What the HipB surface asks of an antibody

Which surface does this binder have to cover? The target is the antitoxin HipB, and the antibody lies mostly across its helices, on a patch rich in lysine and arginine, with small nonpolar areas and a few acidic residues near the edges. Both the structures and the binding effects described here are computed predictions, not measurements, so whether any of these designs really binds is unknown.

Target sequence: MTLENALAVTLKNRRIKCGLSQEDLARKCNIDRTYISMIECQKRNPTLNIIFKICKSLDIKTSDFILNIEKAMEDS
Starting design, heavy and light chains: VH: QVQLVQSGAEVKKPGSSVKVSCKASGYTFNDHWINWVRQAPGQGLEWMGRVQYLLRDIDYAEKFKKRVTITADKSTSTAYMELSSLRSEDTAVYYCARDADDDPYLEYWGQGTLVTVSS VL: EIVLTQSPDFQSVTPKEKVTITCSANSAINNLYWYQQKPDQSPKLWVHGVSNLASGVPSRFSGSGSGTDFTLTINSLEAEDAATYYCHHQGRLTRTFGGGTKVEIK

Predicted structure:
């Protein structure tokens, strides 16, 4: 799968695991809900700074989040 | 359209194991969690656990984690729940369910599988 | 772990009268969902985000509450509303259901 697809799937599934709606995550990160929705729909590529903010809110090390993205791309 | 189709009803003896299947269609199986929920006759719903194949992630409810094994098979788009050391109080309808995309509620449910444990 | 306690377990109510179902958590939670289940059917989402009705849910239903105390209300009971209602919390590590409240037409 593409990087955009792997990011979208990894983000969505980690957010769901944490019990957060897109709106809940957006509030926790201080990011627009539409921005979260666009990442999960493969319509926006976030900056590294945004990825770090999201990972902090999801209680996951950014390196582990990126590892999950890489694993998703390999198993496509 | 998203569809979850479960294996048929089973009758089991105490001490044995049961493995219930849940075949998914209408979406990309790898992209979503599959949850297992059971309901004893006349009683409430109990969440048992979930699996995400792509992330290699499995969560078990504390009550069940010593006896339940949840797995998934990408090639058949099928999730499995195996419950071992069955007791009469394990008699229940077992459901698989998938979360909605934007909110973590269980939107799509299988038809349920009745497992009866009797001596 | 979060434990959800529903009250009452059972309620028999005259048509057109008000039904009140409560769900209490053992510690504060930030999300609560309600499911409706009719006999021999899978549960259906009824309310999400404490107070938002799912698609197709009649406006006679409302959800409210915060912290540890939550309520599902039917302001004028219809025959089709006879069902069992479950509250549900999606936590970080666990998903829990309340014990359910069976509502019948008197």
């Amino acid at each position: 799968m593409t990087l955009e697809n792997a990011l979208a799937v990894t983000l969505k599934n980690r957010r769901i695991k944490c019990g957060l709606s897109q709106e809940d995550l957006a509030r926790k990160c201080n990011i627009d809900r539409t921005y979260i929705s666009m990442i999960e729909c493969q319509k926006r590529n976030p900056t590294l700074n945004i990825i770090f903010k999201i990972c902090k809110s999801l209680d996951i090390k950014t390196s582990d989040f990126i590892l999950n993205i890489e694993k998703a791309m390999e198993d496509s | 359209q998203v569809q979850l189709v479960q294996s048929g009803a089973e009758v089991k003896k105490p001490g044995s194991s049961v493995k219930v299947s849940c075949k998914a269609s209408g979406y990309t199986f790898n992209d979503h969690w599959i949850n297992w929920v059971r309901q004893a006759p006349g009683q409430g719903l109990e969440w048992m656990g979930r699996v995400q194949y792509l992330l290699r992630d499995i969560d078990y409810a504390e009550k069940f984690k010593k006896r339940v094994t949840i797995t998934a098979d990408k090639s058949t788009s099928t999730a499995y729940m195996e419950l071992s050391s069955l007791r009469s109080e394990d008699t229940a309808v077992y459901y698989c369910a998938r979360d909605a995309d934007d909110d973590p509620y269980l939107e799509y449910w299988g038809q349920g599988t009745l497992v009866t444990v009797s001596s | 772990e979060i434990v959800l306690t529903q009250s009452p377990d059972f309620q028999s109510v005259t048509p057109k009268e008000k039904v009140t179902i409560t769900c209490s958590a053992n510690s504060a939670i930030n999300n609560l969902y309600w499911y409706q289940q009719k006999p021999d059917q899978s549960p259906k989402l009824w309310v999400h985000g404490v107070s938002n009705l799912a698609s197709g849910v009649p406006s006679r239903f409302s959800g409210s509450g915060s912290g540890t105390d939550f309520t599902l209300t039917i302001n004028s009971l219809e025959a089709e509303d006879a069902a069992t209602y479950y509250c549900h919390h999606q936590g970080r590590l666990t998903r829990t259901f309340g014990g359910g409240t069976k509502v019948e037409i008197k």

Residues marked HC or LC belong to the binder's heavy or light chain, numbered sequentially along each; unmarked residues belong to the target. At the start, HC Asp57 and HC Asp59 form salt bridges with Lys17, HC Asp101 pairs with Lys12, and LC Arg92 pairs with Asp59. HC Leu54 lies among Met1, Val9 and Ala72. Each variant is made from the incumbent, the best design so far, and replaces it only if predicted binding improves.

What happens with glutamate in place of HC Ala100, isoleucine in place of HC Asp102 and histidine in place of HC Asp103? Predicted binding is far weaker, and the incumbent stays. There, HC Asp102 bonds backbone to backbone with Gln22 and HC Asp103 touches Ser21, while HC Ala100 has only slight contact with Ile16. The variant's pose is too uncertain to show new contacts. Greasy isoleucine may suit polar Gln22 poorly.

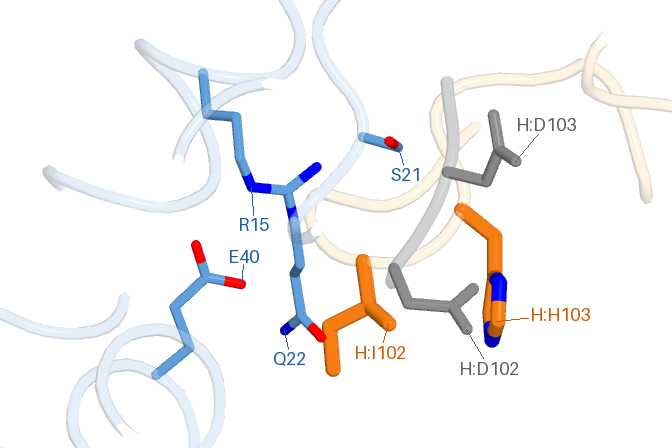
Isoleucine in place of HC Asp102 and histidine in place of HC Asp103, laid onto the earlier pose, with old side chains gray, new ones orange, and target residues Arg15, Ser21, Gln22 and Glu40 blue. The close-ups each come from a single predicted structure, whose polar contacts are dashed; the text counts only contacts that most of the models share.

Can the second heavy-chain loop do without its acids, with leucine in place of HC Asp57 and methionine in place of HC Asp59? The variant comes out far behind in the prediction, so the incumbent is kept. Both aspartates form salt bridges with Lys17. The new pose can't be trusted in detail, but neither replacement carries a charge, which probably costs those pairings.

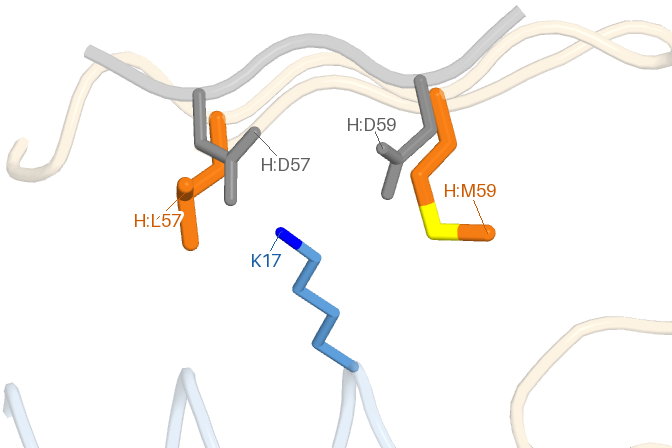
Leucine in place of HC Asp57 and methionine in place of HC Asp59, near target Lys17.

What about lysine in place of HC Asp31, tyrosine in place of HC Arg50 and glutamate in place of HC Pro104? This is a much poorer predicted binder, and the incumbent remains. HC Asp31 touches Val9, the HC Arg50 side chain hydrogen-bonds to the backbone of Lys17, and HC Pro104 lies against Ile16, Gly19, Leu20 and Ser21. No reliable placement shows what replaces these contacts. A charged glutamate beside Ile16 and Leu20 may be part of the problem.

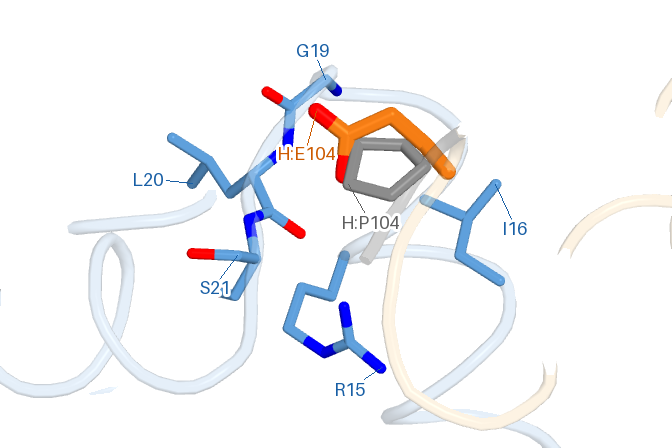
Glutamate in place of HC Pro104, laid onto the earlier pose, near target Ile16, Gly19, Leu20 and Ser21.

Suppose isoleucine stands in place of HC Asp31, threonine in place of LC Gly91 and tyrosine in place of LC Leu93. Does that help? Predicted binding is stronger, and this variant becomes the incumbent. HC Ile31 still touches Val9, and its backbone now bonds to Asn13. LC Thr91 only grazes Lys17, and LC Tyr93, like the leucine before it, has no lasting contact. Unchanged LC Asn31 gains a hydrogen bond to Asp24. HC Asp31 had no charged partner, so losing its charge may cost little, but the three mutations can't be separated.

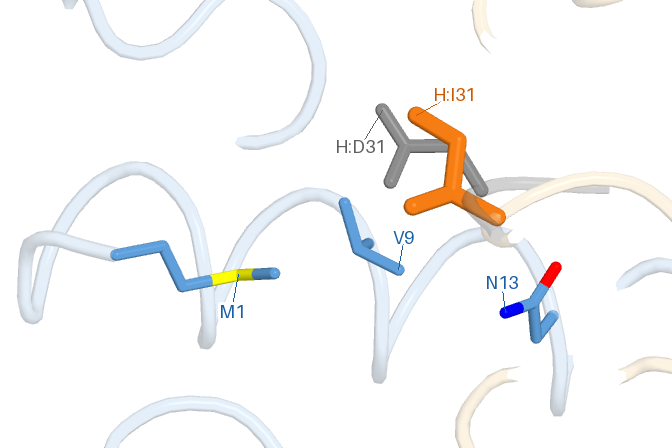
Isoleucine in place of HC Asp31, near target Met1, Val9 and Asn13.

Would larger side chains do the same jobs, with phenylalanine in place of HC Leu54 and glutamate in place of HC Asp57? There is a large predicted loss, and the incumbent stays. HC Phe54 keeps Met1 and Ala72 but loses Val9. HC Glu57 keeps its salt bridge with Lys17 and even adds one with Arg14. The contacts don't explain so large a drop; the extra bulk may simply fit badly.

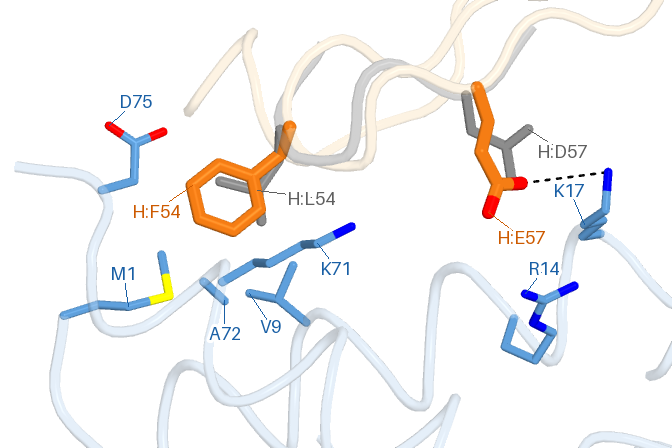
Phenylalanine in place of HC Leu54 and glutamate in place of HC Asp57, near target Met1, Val9, Arg14, Lys17 and Ala72.

How does the incumbent fare with tryptophan in place of HC Asp59 and serine in place of HC Asp103? Far worse in the prediction, so neither mutation is carried forward. HC Asp59 pairs with Lys17, and HC Asp103 sits against Ser21. The variant's own contacts can't be read with confidence. Tryptophan has no negative charge to offer Lys17, a likely part of the loss.

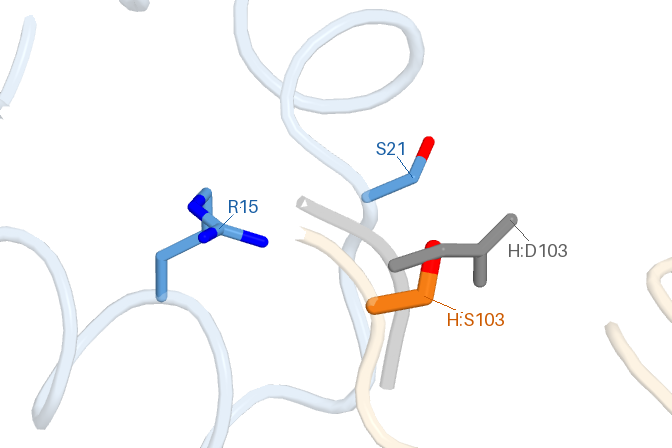
Serine in place of HC Asp103, near target Arg15 and Ser21.

What if glycine comes in place of HC Arg50, lysine in place of HC Asp103 and threonine in place of LC Arg92? The variant is a much poorer predicted binder, and the incumbent holds. HC Gly50 has no lasting contact, so the hydrogen bond to the backbone of Lys17 is gone. HC Lys103 has only glancing contacts. LC Thr92 loses both the salt bridge with Asp59 and the hydrogen bond to its backbone. HC Trp33 and HC Leu55 gain contact with Asn13, but that doesn't appear to compensate. Small, uncharged side chains probably can't replace the two arginines.

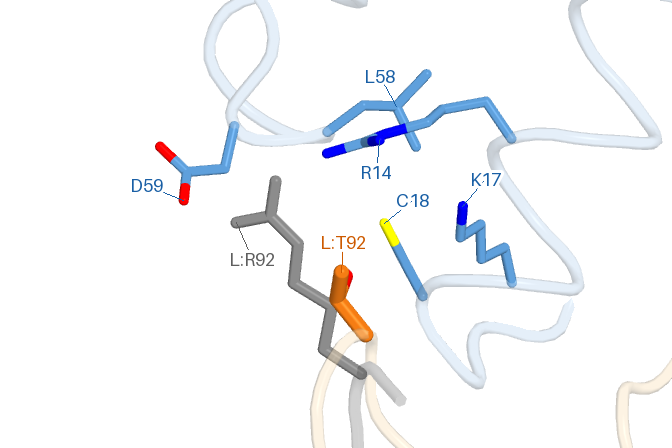
Threonine in place of LC Arg92, near target Arg14, Lys17, Cys18, Leu58 and Asp59.

And phenylalanine in place of HC Ile31, asparagine in place of HC Pro104 and isoleucine in place of LC Arg92? Predicted binding is again far weaker, leaving the incumbent in place. HC Phe31 still meets Val9 but loses its backbone bond to Asn13. HC Asn104 keeps only Gly19 of the proline's four neighbors. LC Ile92 still touches Cys18, but being uncharged it can't pair with Asp59, which may account for some of the loss.

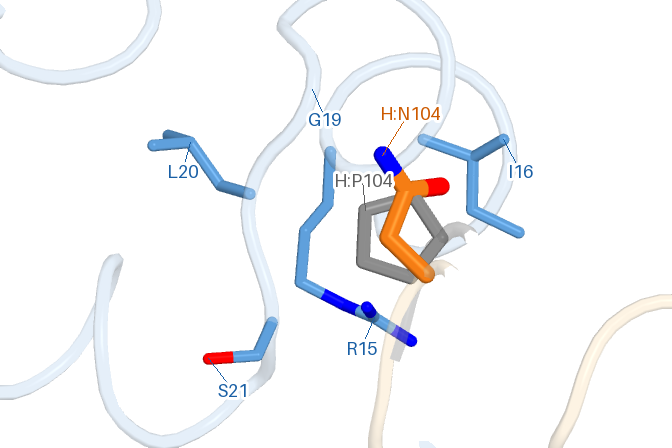
Asparagine in place of HC Pro104, near target Ile16, Gly19, Leu20 and Ser21.

Can charges be reversed, with aspartate in place of HC Arg50 and glutamate in place of LC Arg92, while glutamate also comes in place of HC Asp102? The prediction shows a large loss, and the incumbent survives. HC Asp50 makes no lasting contact. LC Glu92 finds a salt bridge with Arg14 but now sits near Asp59, so a former attraction probably becomes a repulsion. HC Glu102 gives up Gln22, its backbone bonding to Arg15 instead, and neighboring HC Asp101 loses its salt bridge with Lys12.

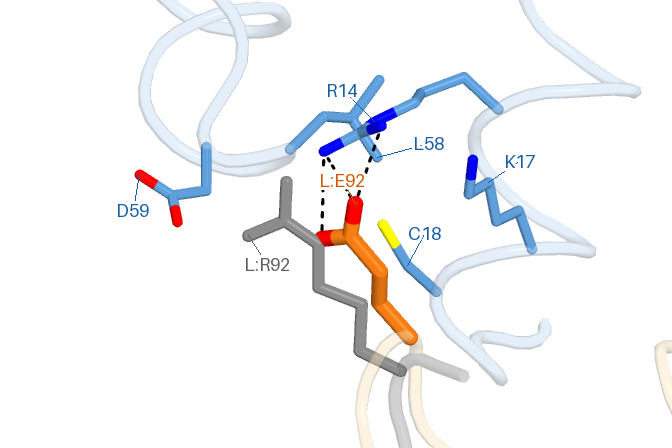
Glutamate in place of LC Arg92, near target Arg14, Lys17, Cys18, Leu58 and Asp59.

Could aromatic rings serve instead, with tyrosine in place of HC Asp57 and phenylalanine in place of HC Asp102? Predicted binding is weaker, though not drastically so, and the incumbent stays. HC Tyr57 rests against Arg14 and Lys17 and hydrogen-bonds to Asn68, but gives up the salt bridge with Lys17. HC Phe102 trades Gln22 for Glu40 and Cys41. Elsewhere, HC Arg56 loses its salt bridge with Asp75. The new contacts perhaps don't repay the lost charge pairs.

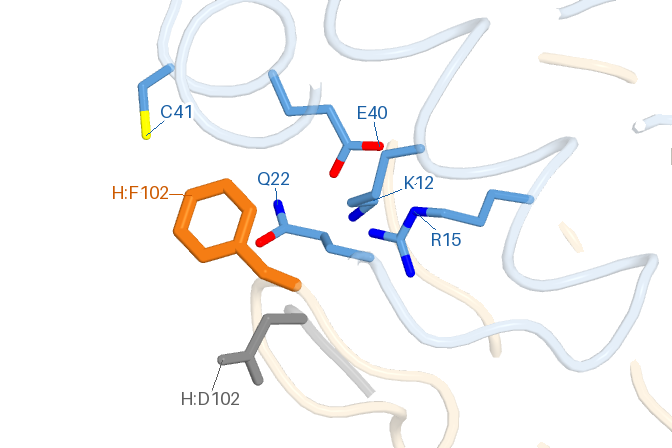
Phenylalanine in place of HC Asp102, near target Lys12, Arg15, Gln22, Glu40 and Cys41.

What follows from glutamine in place of HC Leu54, phenylalanine in place of HC Asp102 and glutamine in place of LC Thr91? The variant falls far behind in the prediction and is set aside. HC Gln54 keeps Met1 and Val9 but loses Ala72. HC Phe102 this time retains Gln22, and LC Gln91 grazes Lys17 as threonine did. The light chain's hydrogen bond from LC Asn31 to Asp24 disappears. Polar glutamine may suit this nonpolar pocket less well than leucine, though these changes look small for such a drop.

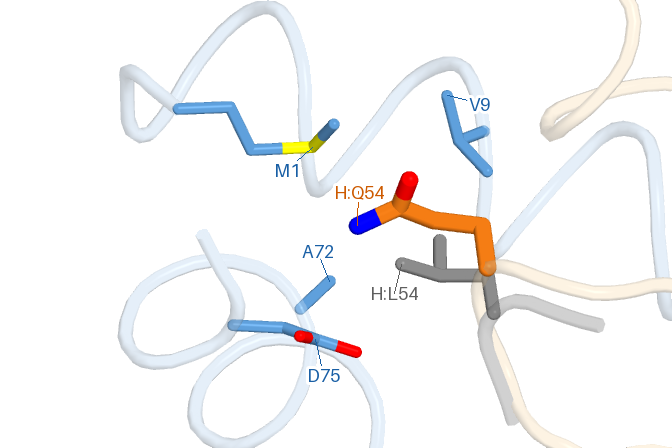
Glutamine in place of HC Leu54, near target Met1, Val9, Ala72 and Asp75.

Next, how about lysine in place of HC Leu55, phenylalanine in place of HC Asp101 and asparagine in place of HC Asp102? This makes a far poorer predicted binder, and the incumbent is unchanged. HC Leu55 touches Asn68, HC Asp101 pairs with Lys12 and bonds through its backbone to Arg15, and HC Asp102 meets Gln22. The model gives no dependable picture of the replacements. Phenylalanine can't form a salt bridge with Lys12, which is one plausible cost.

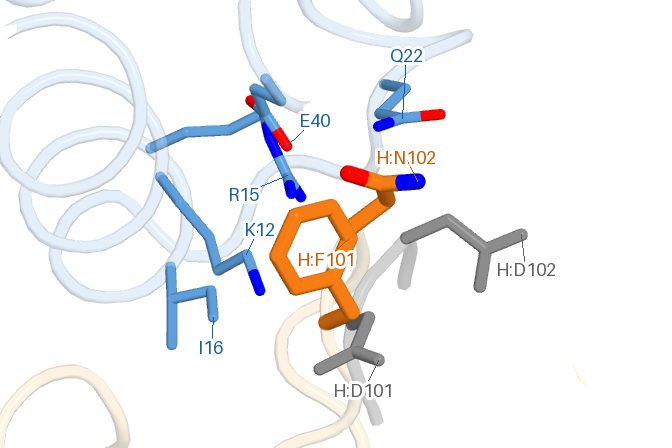
Phenylalanine in place of HC Asp101 and asparagine in place of HC Asp102, laid onto the earlier pose, near target Lys12, Arg15, Ile16 and Gln22.

Is a smaller ring enough, with histidine in place of HC Trp33 and arginine in place of HC Asp103? Predicted binding drops sharply, so the incumbent continues. HC His33 touches Asn13 and Lys17 but loses Ile16 and the hydrogen bond to the backbone of Asn13. HC Arg103 still reaches Ser21. HC Arg50, itself unchanged, loses its bond to the backbone of Lys17. Histidine probably covers too little surface here.

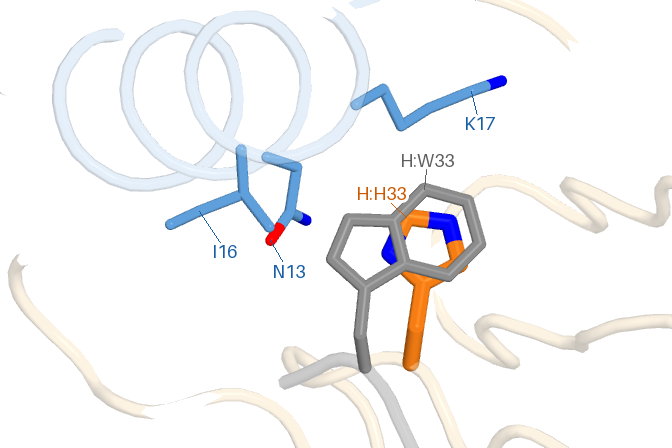
Histidine in place of HC Trp33, near target Asn13, Ile16 and Lys17.

What do threonine in place of HC Ile31, phenylalanine in place of HC Leu54 and tyrosine in place of HC Asp103 do together? They give a plain predicted loss, and the incumbent stays. HC Thr31 keeps both Val9 and the backbone bond to Asn13, and HC Tyr103 keeps Ser21. HC Phe54, however, holds only Met1, having lost Val9 and Ala72. Its bulky ring may again be a poor fit.

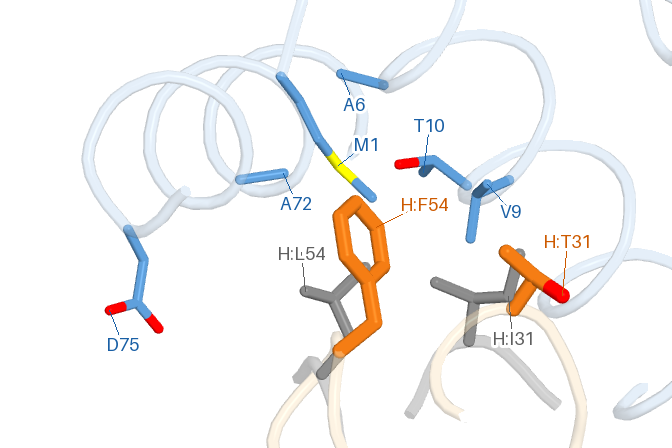
Threonine in place of HC Ile31 and phenylalanine in place of HC Leu54, near target Met1, Val9, Thr10 and Ala72.

Now take valine in place of HC Trp33, histidine in place of HC Leu55 and leucine in place of HC Ala100: what then? The variant comes out far behind, and the incumbent is retained. HC Trp33 had covered Ile16 and Lys17 and hydrogen-bonded to the backbone of Asn13. The new arrangement is too uncertain to interpret, but valine's side chain is small and can't hydrogen-bond, a likely handicap.

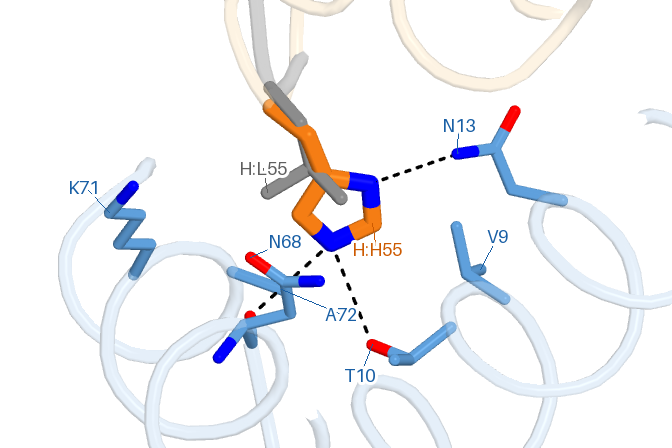
Histidine in place of HC Leu55, near target Val9, Asn13, Asn68 and Ala72.

Does asparagine in place of HC Gln52, along with proline in place of HC Asp99, change the picture? Predicted binding is stronger, and both mutations enter the incumbent. HC Asn52 hydrogen-bonds to Asn13, which glutamine had only touched, and HC Pro99 keeps contact with Ile16. HC Leu55 also gains Asn13 and Arg14. The salt bridge with Lys12 passes from HC Asp101 to HC Asp102. A match between two polar amides may help, but proline's share is unknown.

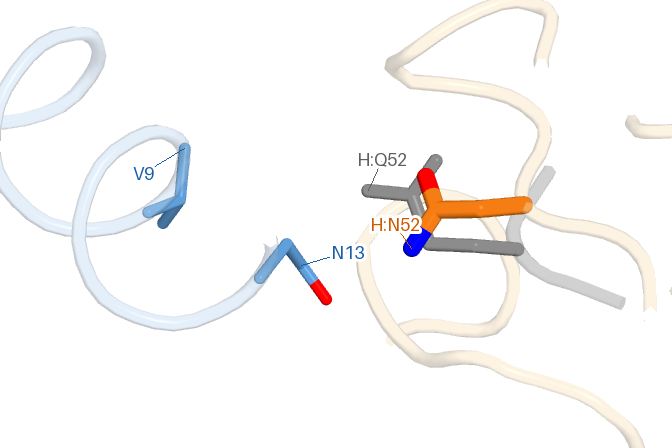
Asparagine in place of HC Gln52, near target Val9 and Asn13.

What of asparagine in place of HC Ile31, tyrosine in place of HC His32 and alanine in place of HC Glu107? The variant is a better predicted binder and becomes the incumbent. HC Asn31 touches Val9 and keeps its backbone bond to Asn13. HC Tyr32 hydrogen-bonds to Lys12 and lies against it, where histidine made only slight contact with Asn13. HC Ala107, like glutamate before it, touches nothing. Tyrosine's ring and hydroxyl may both suit Lys12, though the gain belongs to the set.

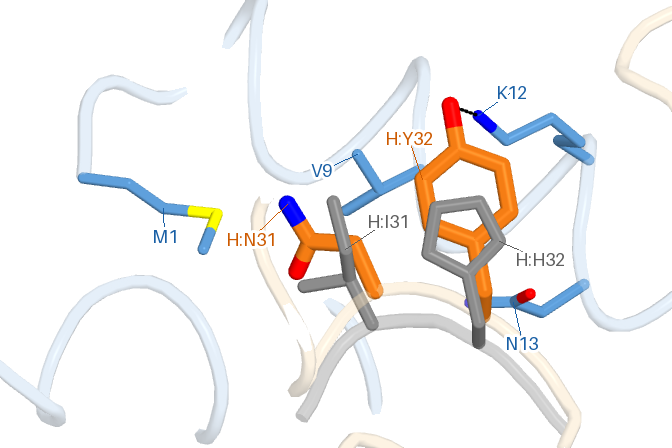
Asparagine in place of HC Ile31 and tyrosine in place of HC His32, near target Val9, Lys12 and Asn13.

Finally, what if glycine comes in place of HC Asn52 and arginine in place of HC Asp103? Predicted binding is weaker, and the incumbent stands. HC Gly52 has no side chain to hydrogen-bond with Asn13, a likely part of the loss. HC Arg103 still touches Ser21, while HC Leu54 shifts from Ala72 toward Thr10 and Asn13.

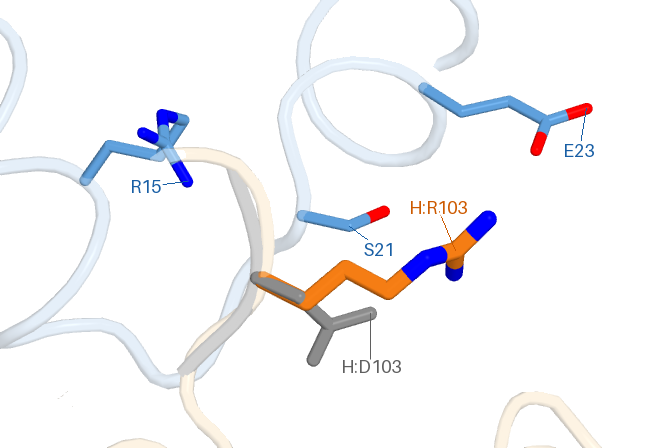
Arginine in place of HC Asp103, near target Arg15, Ser21 and Glu23.

Which design is best overall? It is the one with asparagine at HC 31, tyrosine at HC 32, asparagine at HC 52, proline at HC 99, alanine at HC 107, threonine at LC 91 and tyrosine at LC 93. Its predicted binding is far stronger than the start's.

Final design, heavy and light chains: VH: QVQLVQSGAEVKKPGSSVKVSCKASGYTFNNYWINWVRQAPGQGLEWMGRVNYLLRDIDYAEKFKKRVTITADKSTSTAYMELSSLRSEDTAVYYCARPADDDPYLAYWGQGTLVTVSS VL: EIVLTQSPDFQSVTPKEKVTITCSANSAINNLYWYQQKPDQSPKLWVHGVSNLASGVPSRFSGSGSGTDFTLTINSLEAEDAATYYCHHQTRYTRTFGGGTKVEIK

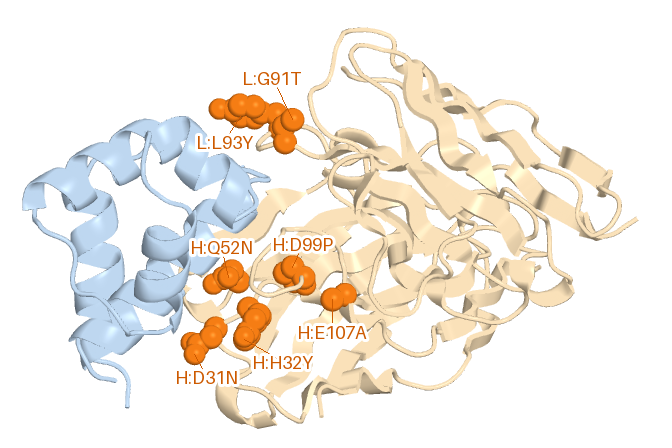
The whole final complex, with the target pale blue, the binder pale orange, and the side chains that differ from the start shown as orange spheres.

So what does this target want from a binder? Every variant combined mutations, so these lessons are what the predictions favor, not isolated effects. They favor aspartate at HC 57 and HC 59, facing Lys17, and at HC 101, facing Lys12. Aspartate also holds up at HC 102 and HC 103, where every replacement loses; charge alone isn't the reason, since glutamate at HC 102 fares badly too. Arginine is favored at HC 50, for the backbone of Lys17, and at LC 92, near Asp59 and Cys18. Tryptophan at HC 33 should stay broad and able to hydrogen-bond. Leucine suits HC 54 and HC 55, and proline suits HC 104. Asparagine at HC 52 and tyrosine at HC 32 give polar contacts with Asn13 and Lys12. HC 31 is more forgiving, since isoleucine and asparagine both appear in improved designs. What to avoid? Uncharged side chains where acids meet Lys17 or Lys12, reversed charge at the two arginines, a bulky ring at HC 54, and shrinking HC Trp33.